Substitutions in a nanobody against an Ogr/Delta-type zinc finger protein

The target is the zinc finger Ogr/Delta-type domain-containing protein from Desulfovibrionaceae.

Target sequence: MRQVLVRCCKCGTKAAIESSKEVSDTLKQLYCCCRNPECGHTFVVNMEFSHTLSPSALDLPDALRQRIQEVTPAMQGQLFG

Starting nanobody, numbered sequentially along the chain: QVQLQESGGGLVQPGGSLRLSCAASGYSLRVTSENWVRQAPGEGREWVSGIDLIEGEPYYADSVKGRFTIARDNVKNTLYLLMDSLKSDDTAVYYCARKEFDPYYYKFYDYWGQGTQVTVSS

This is the structural model for those sequences.
């Protein structure tokens, strides 16, 4: 399993994620501490949904999904094929 | 709040050894790291050694690597610094420092002890 890597913006050392806070469905805040004890930087990283690259199938209108299913297999082949 | 108290300092000859202790008492939050920091007369603070309590790994400044060993006794809630092969340049007040995280308020706090004097005669 891959972990999110956070680096301290002051010294570049890896930072530990001490805790996270779910602010909303699209925003999480990571409470971080730099692992370089000499730096001692503590900070917050926002992890936020940015934008969709392709829409979810769950976003298709019910009417459109129904029309696709009502088309016969031969017509579906012509439309997409 | 946590209270930190150092002990074990003193006068030692070059090449000698000392063990510093830092006892923690009082109300403690979640400990993130523990450190030794020293300050020589007329100089700024110099980080010496620390433990990252998330992974438990010890860290050392280049100036003390191979001569100093940091250790923690979880039962006694005490941090140690074993200092071997001491040099005149190690003369300083040694402080223990602790970083804690409050998961209720999402805040980090820094706590410091009062310090203990280490003097290496020369």
């Amino acid at each position: 399993m891959r972990q999110v890597l956070v680096r301290c913006c002051k010294c570049g050392t890896k930072a530990a994620i001490e805790s996270s806070k779910e602010v909303s469905d699209t925003l999480k805040q990571l409470y971080c501490c730099c692992r370089n004890p000499e730096c001692g930087h503590t900070f917050v990283v926002n992890m936020e949904f940015s934008h969709t690259l392709s829409p979810s199938a769950l976003d298709l209108p019910d009417a459109l999904r129904q029309r696709i299913q009502e088309v016969t297999p031969a017509m579906q082949g012509q439309l997409f094929g | 709040q946590v209270q930190l108290q150092e002990s074990g300092g003193g006068l030692v000859q070059p090449g000698g050894s000392l063990r510093l202790s830092c006892a923690a008492s009082g109300y403690s939050l979640r400990v993130t790291s523990e450190n030794w920091v020293r300050q020589a007369p007329g100089e700024g603070r110099e980080w010496v050694s620390g433990i990252d309590l998330i992974e438990g790994e010890p860290y050392y400044a280049d100036s003390v690597k191979g001569r100093f060993t940091i250790a923690r006794d979880n039962v006694k809630n005490t941090l140690y610094l074993l200092m071997d092969s001491l040099k005149s340049d190690d003369t300083a007040v040694y402080y223990c420092a602790r970083k804690e995280f409050d998961p209720y308020y999402y805040k980090f706090y820094d706590y410091w002890g009062q310090g203990t004097q280490v003097t290496v005669s020369s």

All structures and binding effects described here are computed predictions, not measurements.

Round 1 changes Y to V at position 106 in the binder's CDR3, where the tyrosine lies against target K21 and Y31. Placed in the starting design, this change seems unfavorable to predicted binding. The variant has no reliably modelled pose, so its contacts are unknown. Possibly the short, branched valine fits poorly because it offers neither a broad ring nor a polar group.

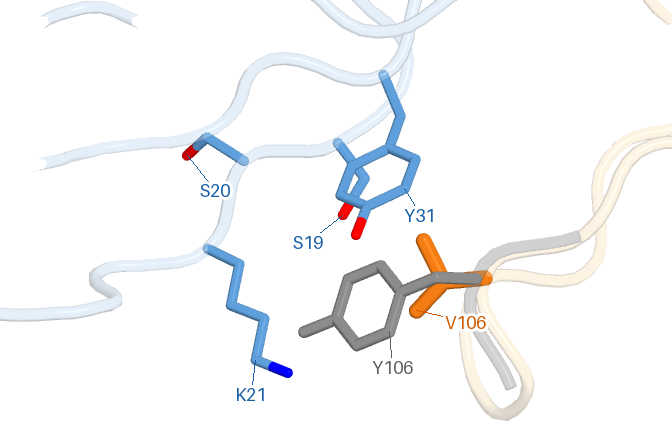
Y to V at position 106, with the old side chain in gray, the new one in orange, and target S19, S20, K21 and Y31 in blue. Only one of the repeated predictions is pictured each time, with dashes for its possible hydrogen bonds; a bond that most other predictions lack is treated as absent in the text.

Round 2 changes R to H at position 30 in CDR1. The arginine forms a salt bridge with target E18 and a hydrogen bond to its backbone. The variant shows essentially unchanged predicted binding and is not kept. Histidine hydrogen bonds to E18, and binder T32 now does so too, which may make up for the lost salt bridge.

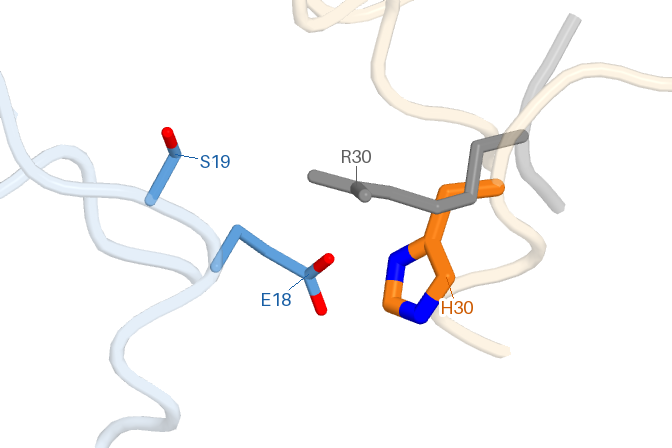
R to H at position 30, beside target E18 and S19.

Round 3 changes R to K at position 30, replacing the same partner of target E18. With this change, the binder is expected to bind about equally well, and arginine stays. Lysine keeps the salt bridge but not the backbone hydrogen bond, which suggests that this bond is dispensable.

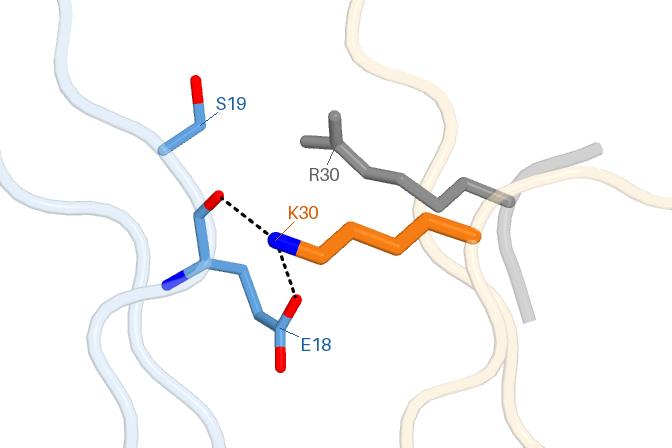
R to K at position 30, beside target E18 and S19.

Round 4 changes I to D at position 54 in CDR2, where the isoleucine rests on target A16. Following the change, the binder is predicted to bind about as strongly as before, so the starting design stands. Aspartate forms a salt bridge with target R35, while binder T32 shifts from target C33 to E18. The new charge pair may roughly repay the lost nonpolar contact.

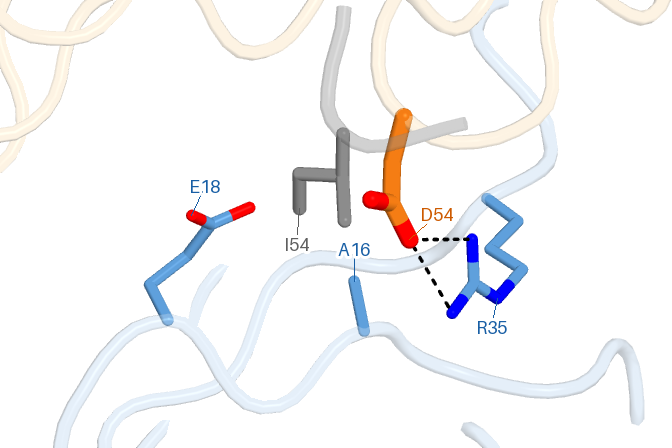
I to D at position 54, with target A16, E18 and R35.

Round 5 changes F to N at position 108 in CDR3. The phenylalanine sits against target E18, Y31, C32, C33 and T42, all in strands. Relative to the best design so far, the change greatly weakens the predicted association. No dependable pose emerges. A small polar amide probably cannot replace a large nonpolar ring that covers this strand surface.

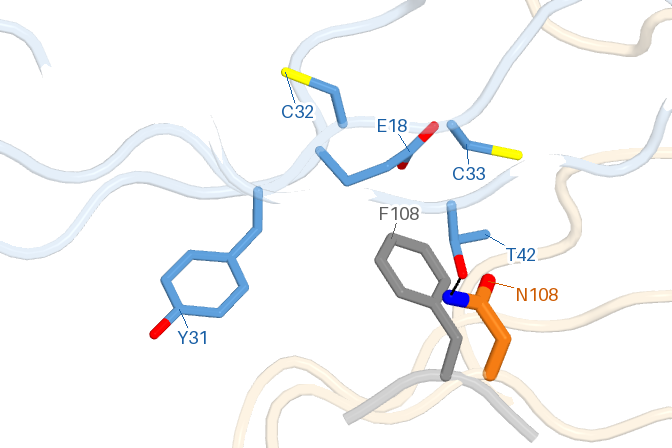
F to N at position 108, with target E18, Y31, C32, C33 and T42.

Round 6 changes R to L at position 30, removing the arginine that pairs with target E18. The binder bearing leucine underperforms the best design so far in the prediction, and its placement on the target is uncertain. Arginine, histidine and lysine can each make a polar contact with E18, whereas the leucine side chain cannot, which is the likely difference.

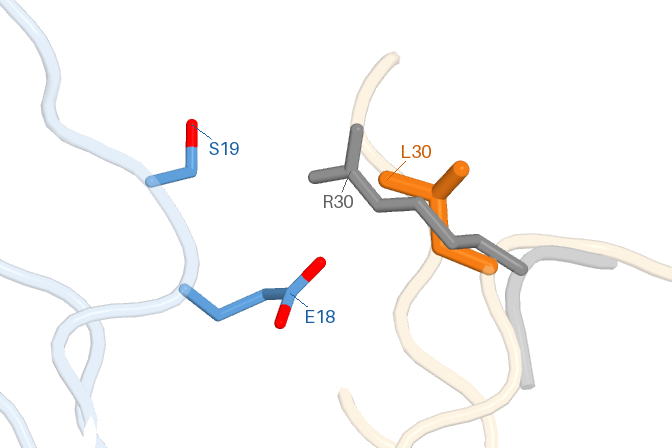
R to L at position 30, beside target E18 and S19.

Round 7 changes Y to D at position 106, where the ring contacts target K21 and Y31. The change seems inconsequential for predicted binding and is not carried forward. Aspartate still touches Y31 and adds a hydrogen bond to target S19, while binder Y59 gains contact with target N36. A polar bond, which valine could not supply, may compensate for the missing ring.

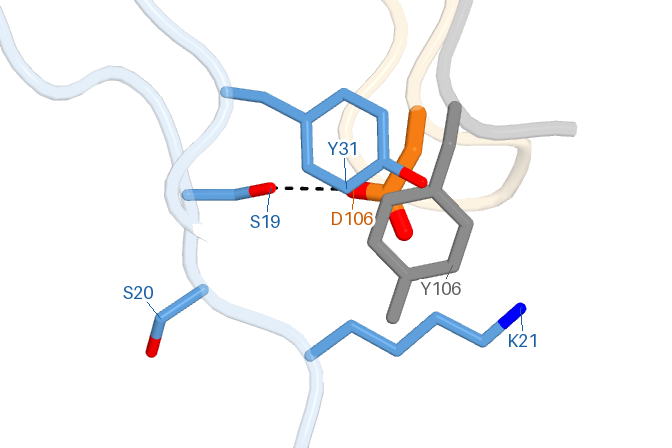
Y to D at position 106, with target S19, S20, K21 and Y31.

Round 8 changes Y to W at position 106, again replacing the tyrosine next to target K21 and Y31. This variant shows about the same computed binding, and tyrosine is retained. Tryptophan spreads across target S19, S20, K21 and Y31, but wider coverage of this patch apparently adds little.

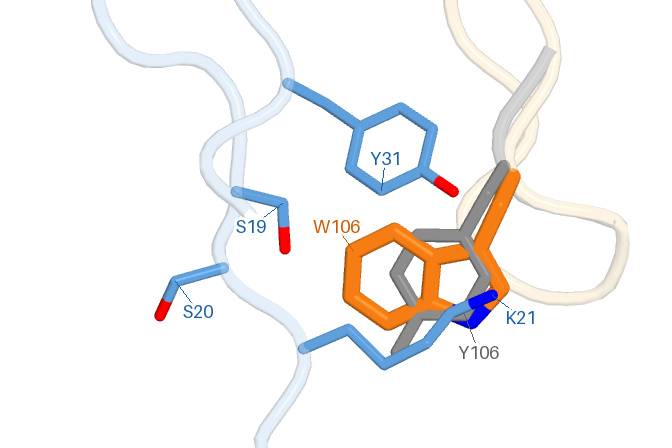
Y to W at position 106, with target S19, S20, K21 and Y31.

Round 9 changes D to G at position 52 in CDR2, where the aspartate forms a salt bridge with target R35. If this change is made, the binder is predicted to bind about equally well, and it is not adopted. Glycine only grazes target R35 and P37. Binder T32 moves from target C33 to E18, and binder E55 and K99 lose their packing against target R35 and C33, respectively. The salt bridge from position 52 thus appears to contribute little overall.

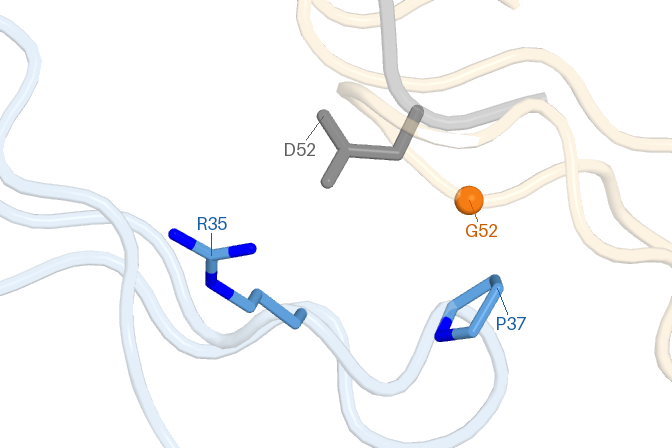
D to G at position 52, near target R35 and P37.

Round 10 changes K to L at position 99 in CDR3, where the lysine lies along target C33 and T42. Following the change, the binder is predicted to bind far more weakly. It cannot be placed on the target with confidence. The site may require the slender, flexible chain of lysine, its charged tip, or both.

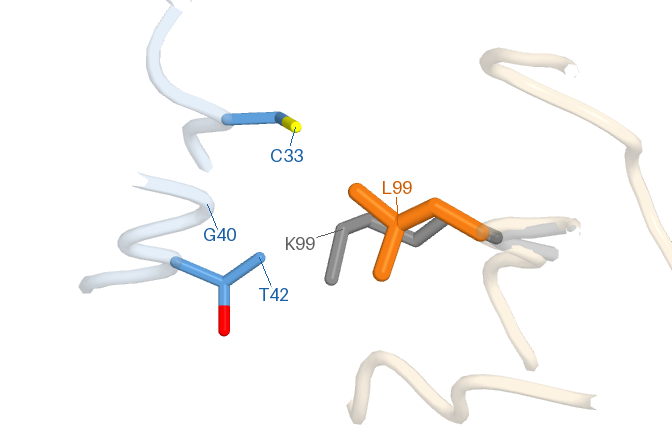
K to L at position 99, overlaid on the earlier design's pose, with target C33, G40 and T42.

Round 11 changes G to D at position 56, a CDR2 site with no persistent target contact. Relative to the best design so far, still the starting sequence, the change does not appreciably alter the modelled association and is set aside. Aspartate also finds no steady partner, probably because the position lies outside the interface.

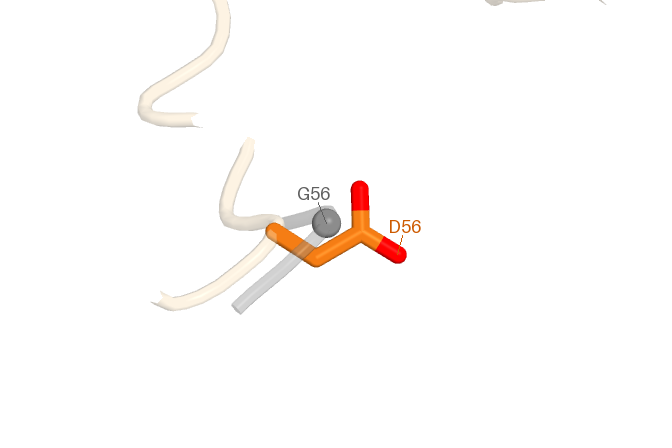
G to D at position 56, with no target residue near enough to be drawn.

Round 12 changes I to Y at position 54, replacing the isoleucine that touches target A16. The binder bearing tyrosine is predicted to outperform the starting design and becomes the best design so far. Tyrosine reaches target A16, E18, C33 and R35 and hydrogen bonds to E18. Binder Y59 gains contact with target N36, while binder T32 and K99 lose packing against target C33, as does binder E55 against target R35. A large ring with a hydroxyl may suit this mixed surface by combining packing and polar bonding, which isoleucine and aspartate offer only separately.

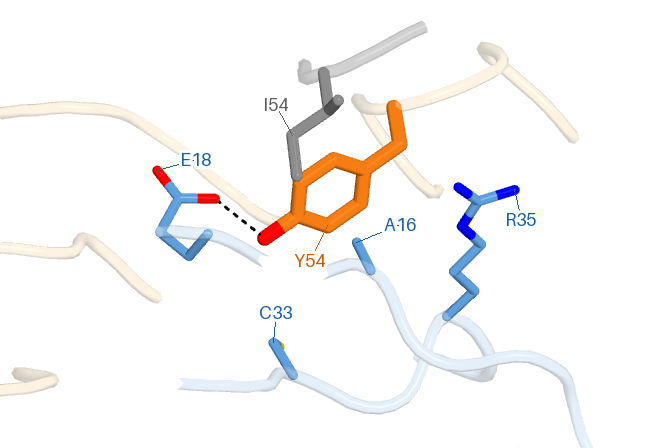
I to Y at position 54, with target A16, E18, C33 and R35.

Round 13 changes Y to N at position 59 in CDR2, where the tyrosine leans on target loop residues N36 and P37. In the best design so far, this change seems unfavorable to predicted binding. Asparagine makes only glancing contact with N36, and binder Y54 loses contact with target R35, although binder F108 gains packing against target Y31. The shorter side chain probably cannot reach far enough to support the loop.

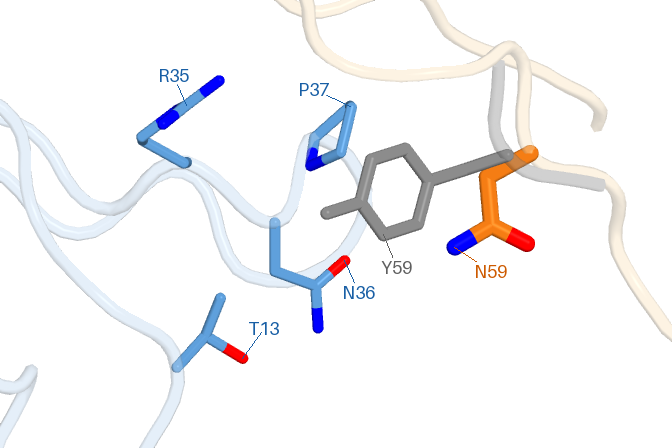
Y to N at position 59, with target T13, R35, N36 and P37.

Round 14 changes T to L at position 32 in CDR1, where the threonine now only brushes target E18 and C33. The variant shows better predicted binding, and L32 is carried forward with Y54. Leucine packs against both target residues. Binder F108 gains packing against target Y31, while binder D52 and Y59 lose theirs against target R35 and N36, respectively. The longer nonpolar side chain likely fills space that threonine leaves open.

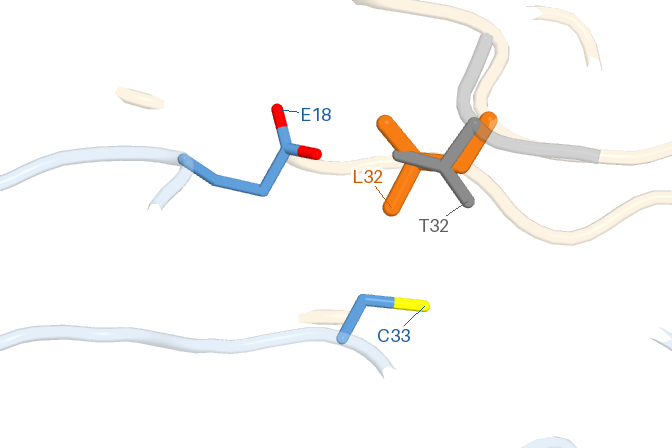
T to L at position 32, beside target E18 and C33.

Round 15 changes Y to R at position 59, where the tyrosine at this stage rests on target P37. With this change, the binder is expected to bind about equally well, so tyrosine remains. Arginine lies against target N36 and P37 and hydrogen bonds to N36, and binder D52 regains packing against target R35. Taken with the asparagine result, this suggests that reach matters more here than an aromatic ring.

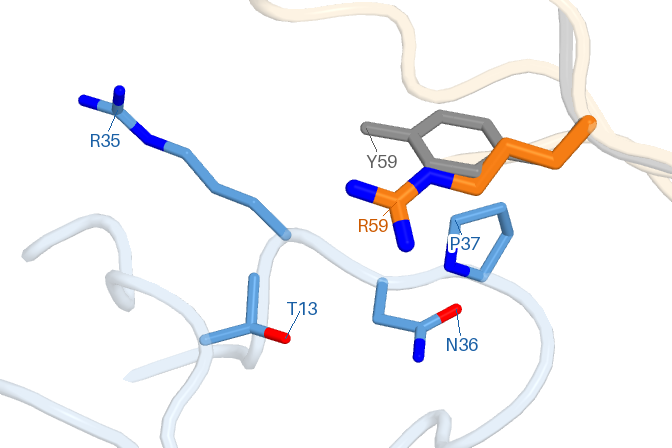
Y to R at position 59, with target T13, R35, N36 and P37.

Round 16 changes Y to I at position 54, restoring the starting residue in the presence of binder L32. The tyrosine contacts target A16, E18 and R35 and hydrogen bonds to E18. Following the change, the binder is predicted to bind more weakly, and Y54 stays. Isoleucine scarcely reaches A16 and E18, consistent with tyrosine making a contribution that L32 does not replace.

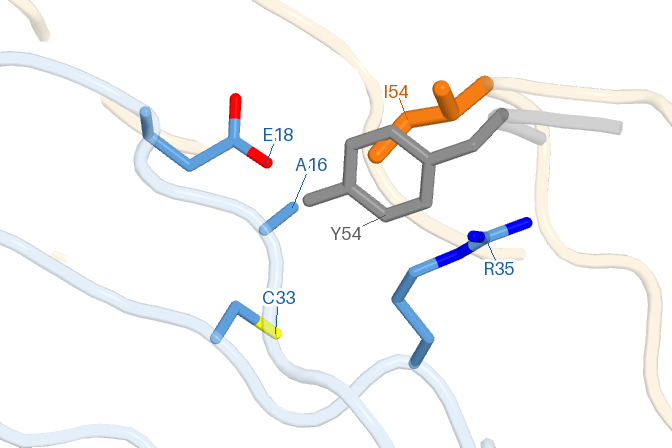
Y to I at position 54, with target A16, E18, C33 and R35.

Round 17 changes F to Y at position 101 in CDR3, where the phenylalanine meets target E18, S19 and Y31. Relative to the best design so far, the change strengthens the predicted association and is kept. Tyrosine preserves those contacts and adds a hydrogen bond to S19, while binder Y106 loses contact with that serine. The benefit probably comes from adding a polar bond while leaving the ring's packing intact.

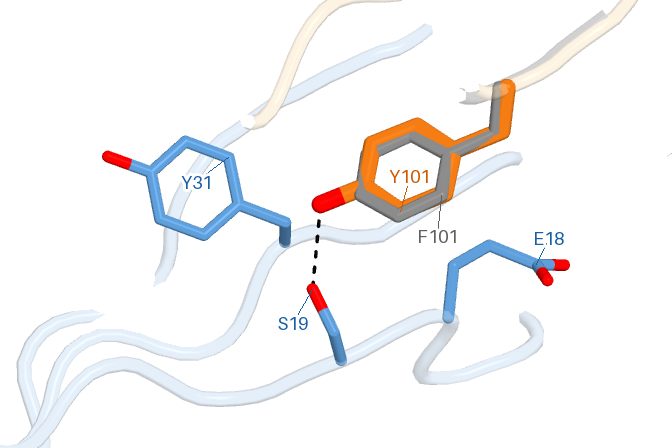
F to Y at position 101, with target E18, S19 and Y31.

Round 18 changes K to S at position 99. The lysine now contacts target C33, G40 and T42 and hydrogen bonds to the backbone of G40. The binder bearing serine falls far below the best design so far in predicted binding and yields no trustworthy pose. Neither nonpolar leucine nor small polar serine substitutes for lysine, so the site plausibly needs length together with a terminal hydrogen bond donor.

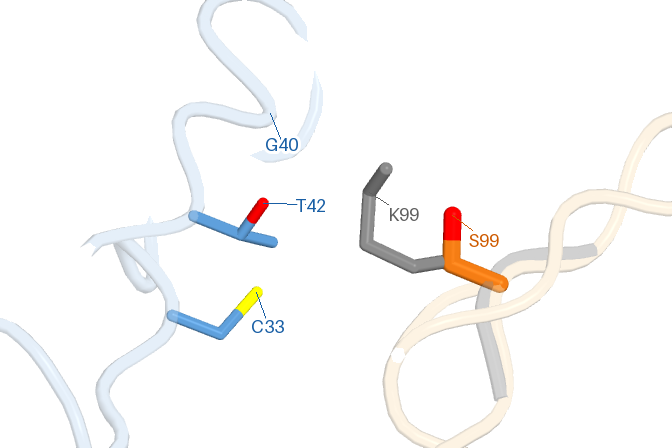
K to S at position 99, overlaid on the earlier design's pose, with target C33, G40 and T42.

Round 19 changes G to L at position 50 in CDR2, where the glycine is in marginal contact with target P37. This change seems unfavorable to predicted binding, and glycine is retained. Leucine does pack against P37, but binder K99 loses both its packing and its hydrogen bond with target G40. The added bulk may shift the target loop away from the lysine.

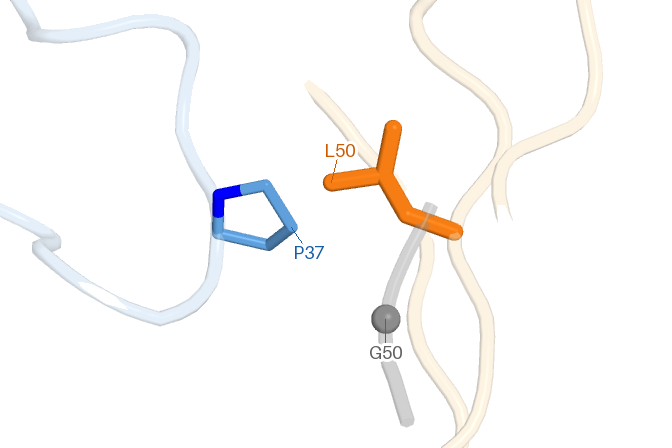
G to L at position 50, beside target P37.

The best design overall is the one from round 17, which carries T to L at position 32, I to Y at position 54 and F to Y at position 101. Its predicted binding is far better than that of the starting design, and its interface is modelled with moderate confidence.

Final sequence: QVQLQESGGGLVQPGGSLRLSCAASGYSLRVLSENWVRQAPGEGREWVSGIDLYEGEPYYADSVKGRFTIARDNVKNTLYLLMDSLKSDDTAVYYCARKEYDPYYYKFYDYWGQGTQVTVSS

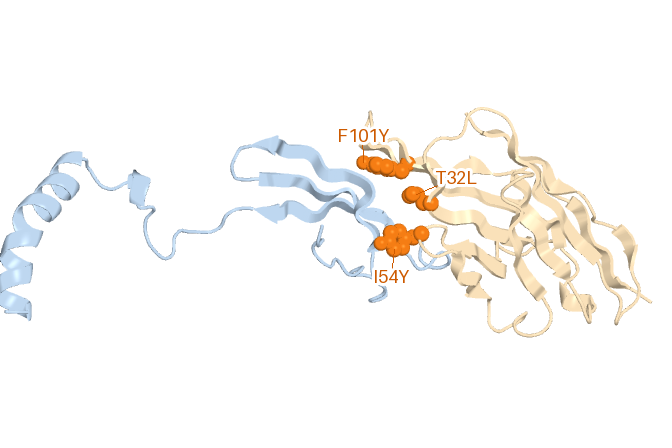
The whole final complex, with the target in pale blue, the binder in pale orange and the side chains that differ from the start as orange spheres.

The predictions favor a binder that covers the target's strands around E18, Y31, C33 and T42 while holding the loop from R35 to G40. Binder F108 and K99 appear to carry the most weight, the first as a broad aromatic ring on the strands and the second as a long side chain that donates a hydrogen bond to target G40. Position 32 favors leucine, large enough to pack against target E18 and C33. Positions 54 and 101 favor tyrosine. Binder Y101 hydrogen bonds to target S19, while Y54 rests on target R35 in the final model, its bond to E18 appearing only in earlier ones.

Other binder sites allow more choice. Position 30 accepts arginine, lysine or histidine as a polar partner for target E18, position 59 accepts tyrosine or arginine to reach target P37, and position 106 accepts a large aromatic ring or a hydrogen-bonding aspartate. Binder W47 and E55 meet target E38 and R35, respectively, but their preferences are untested. The predictions disfavor asparagine at 59 or 108, leucine or serine at 99, leucine at 30, valine at 106, and bulk at 50, where a new contact comes with the loss of the bond between binder K99 and the target loop.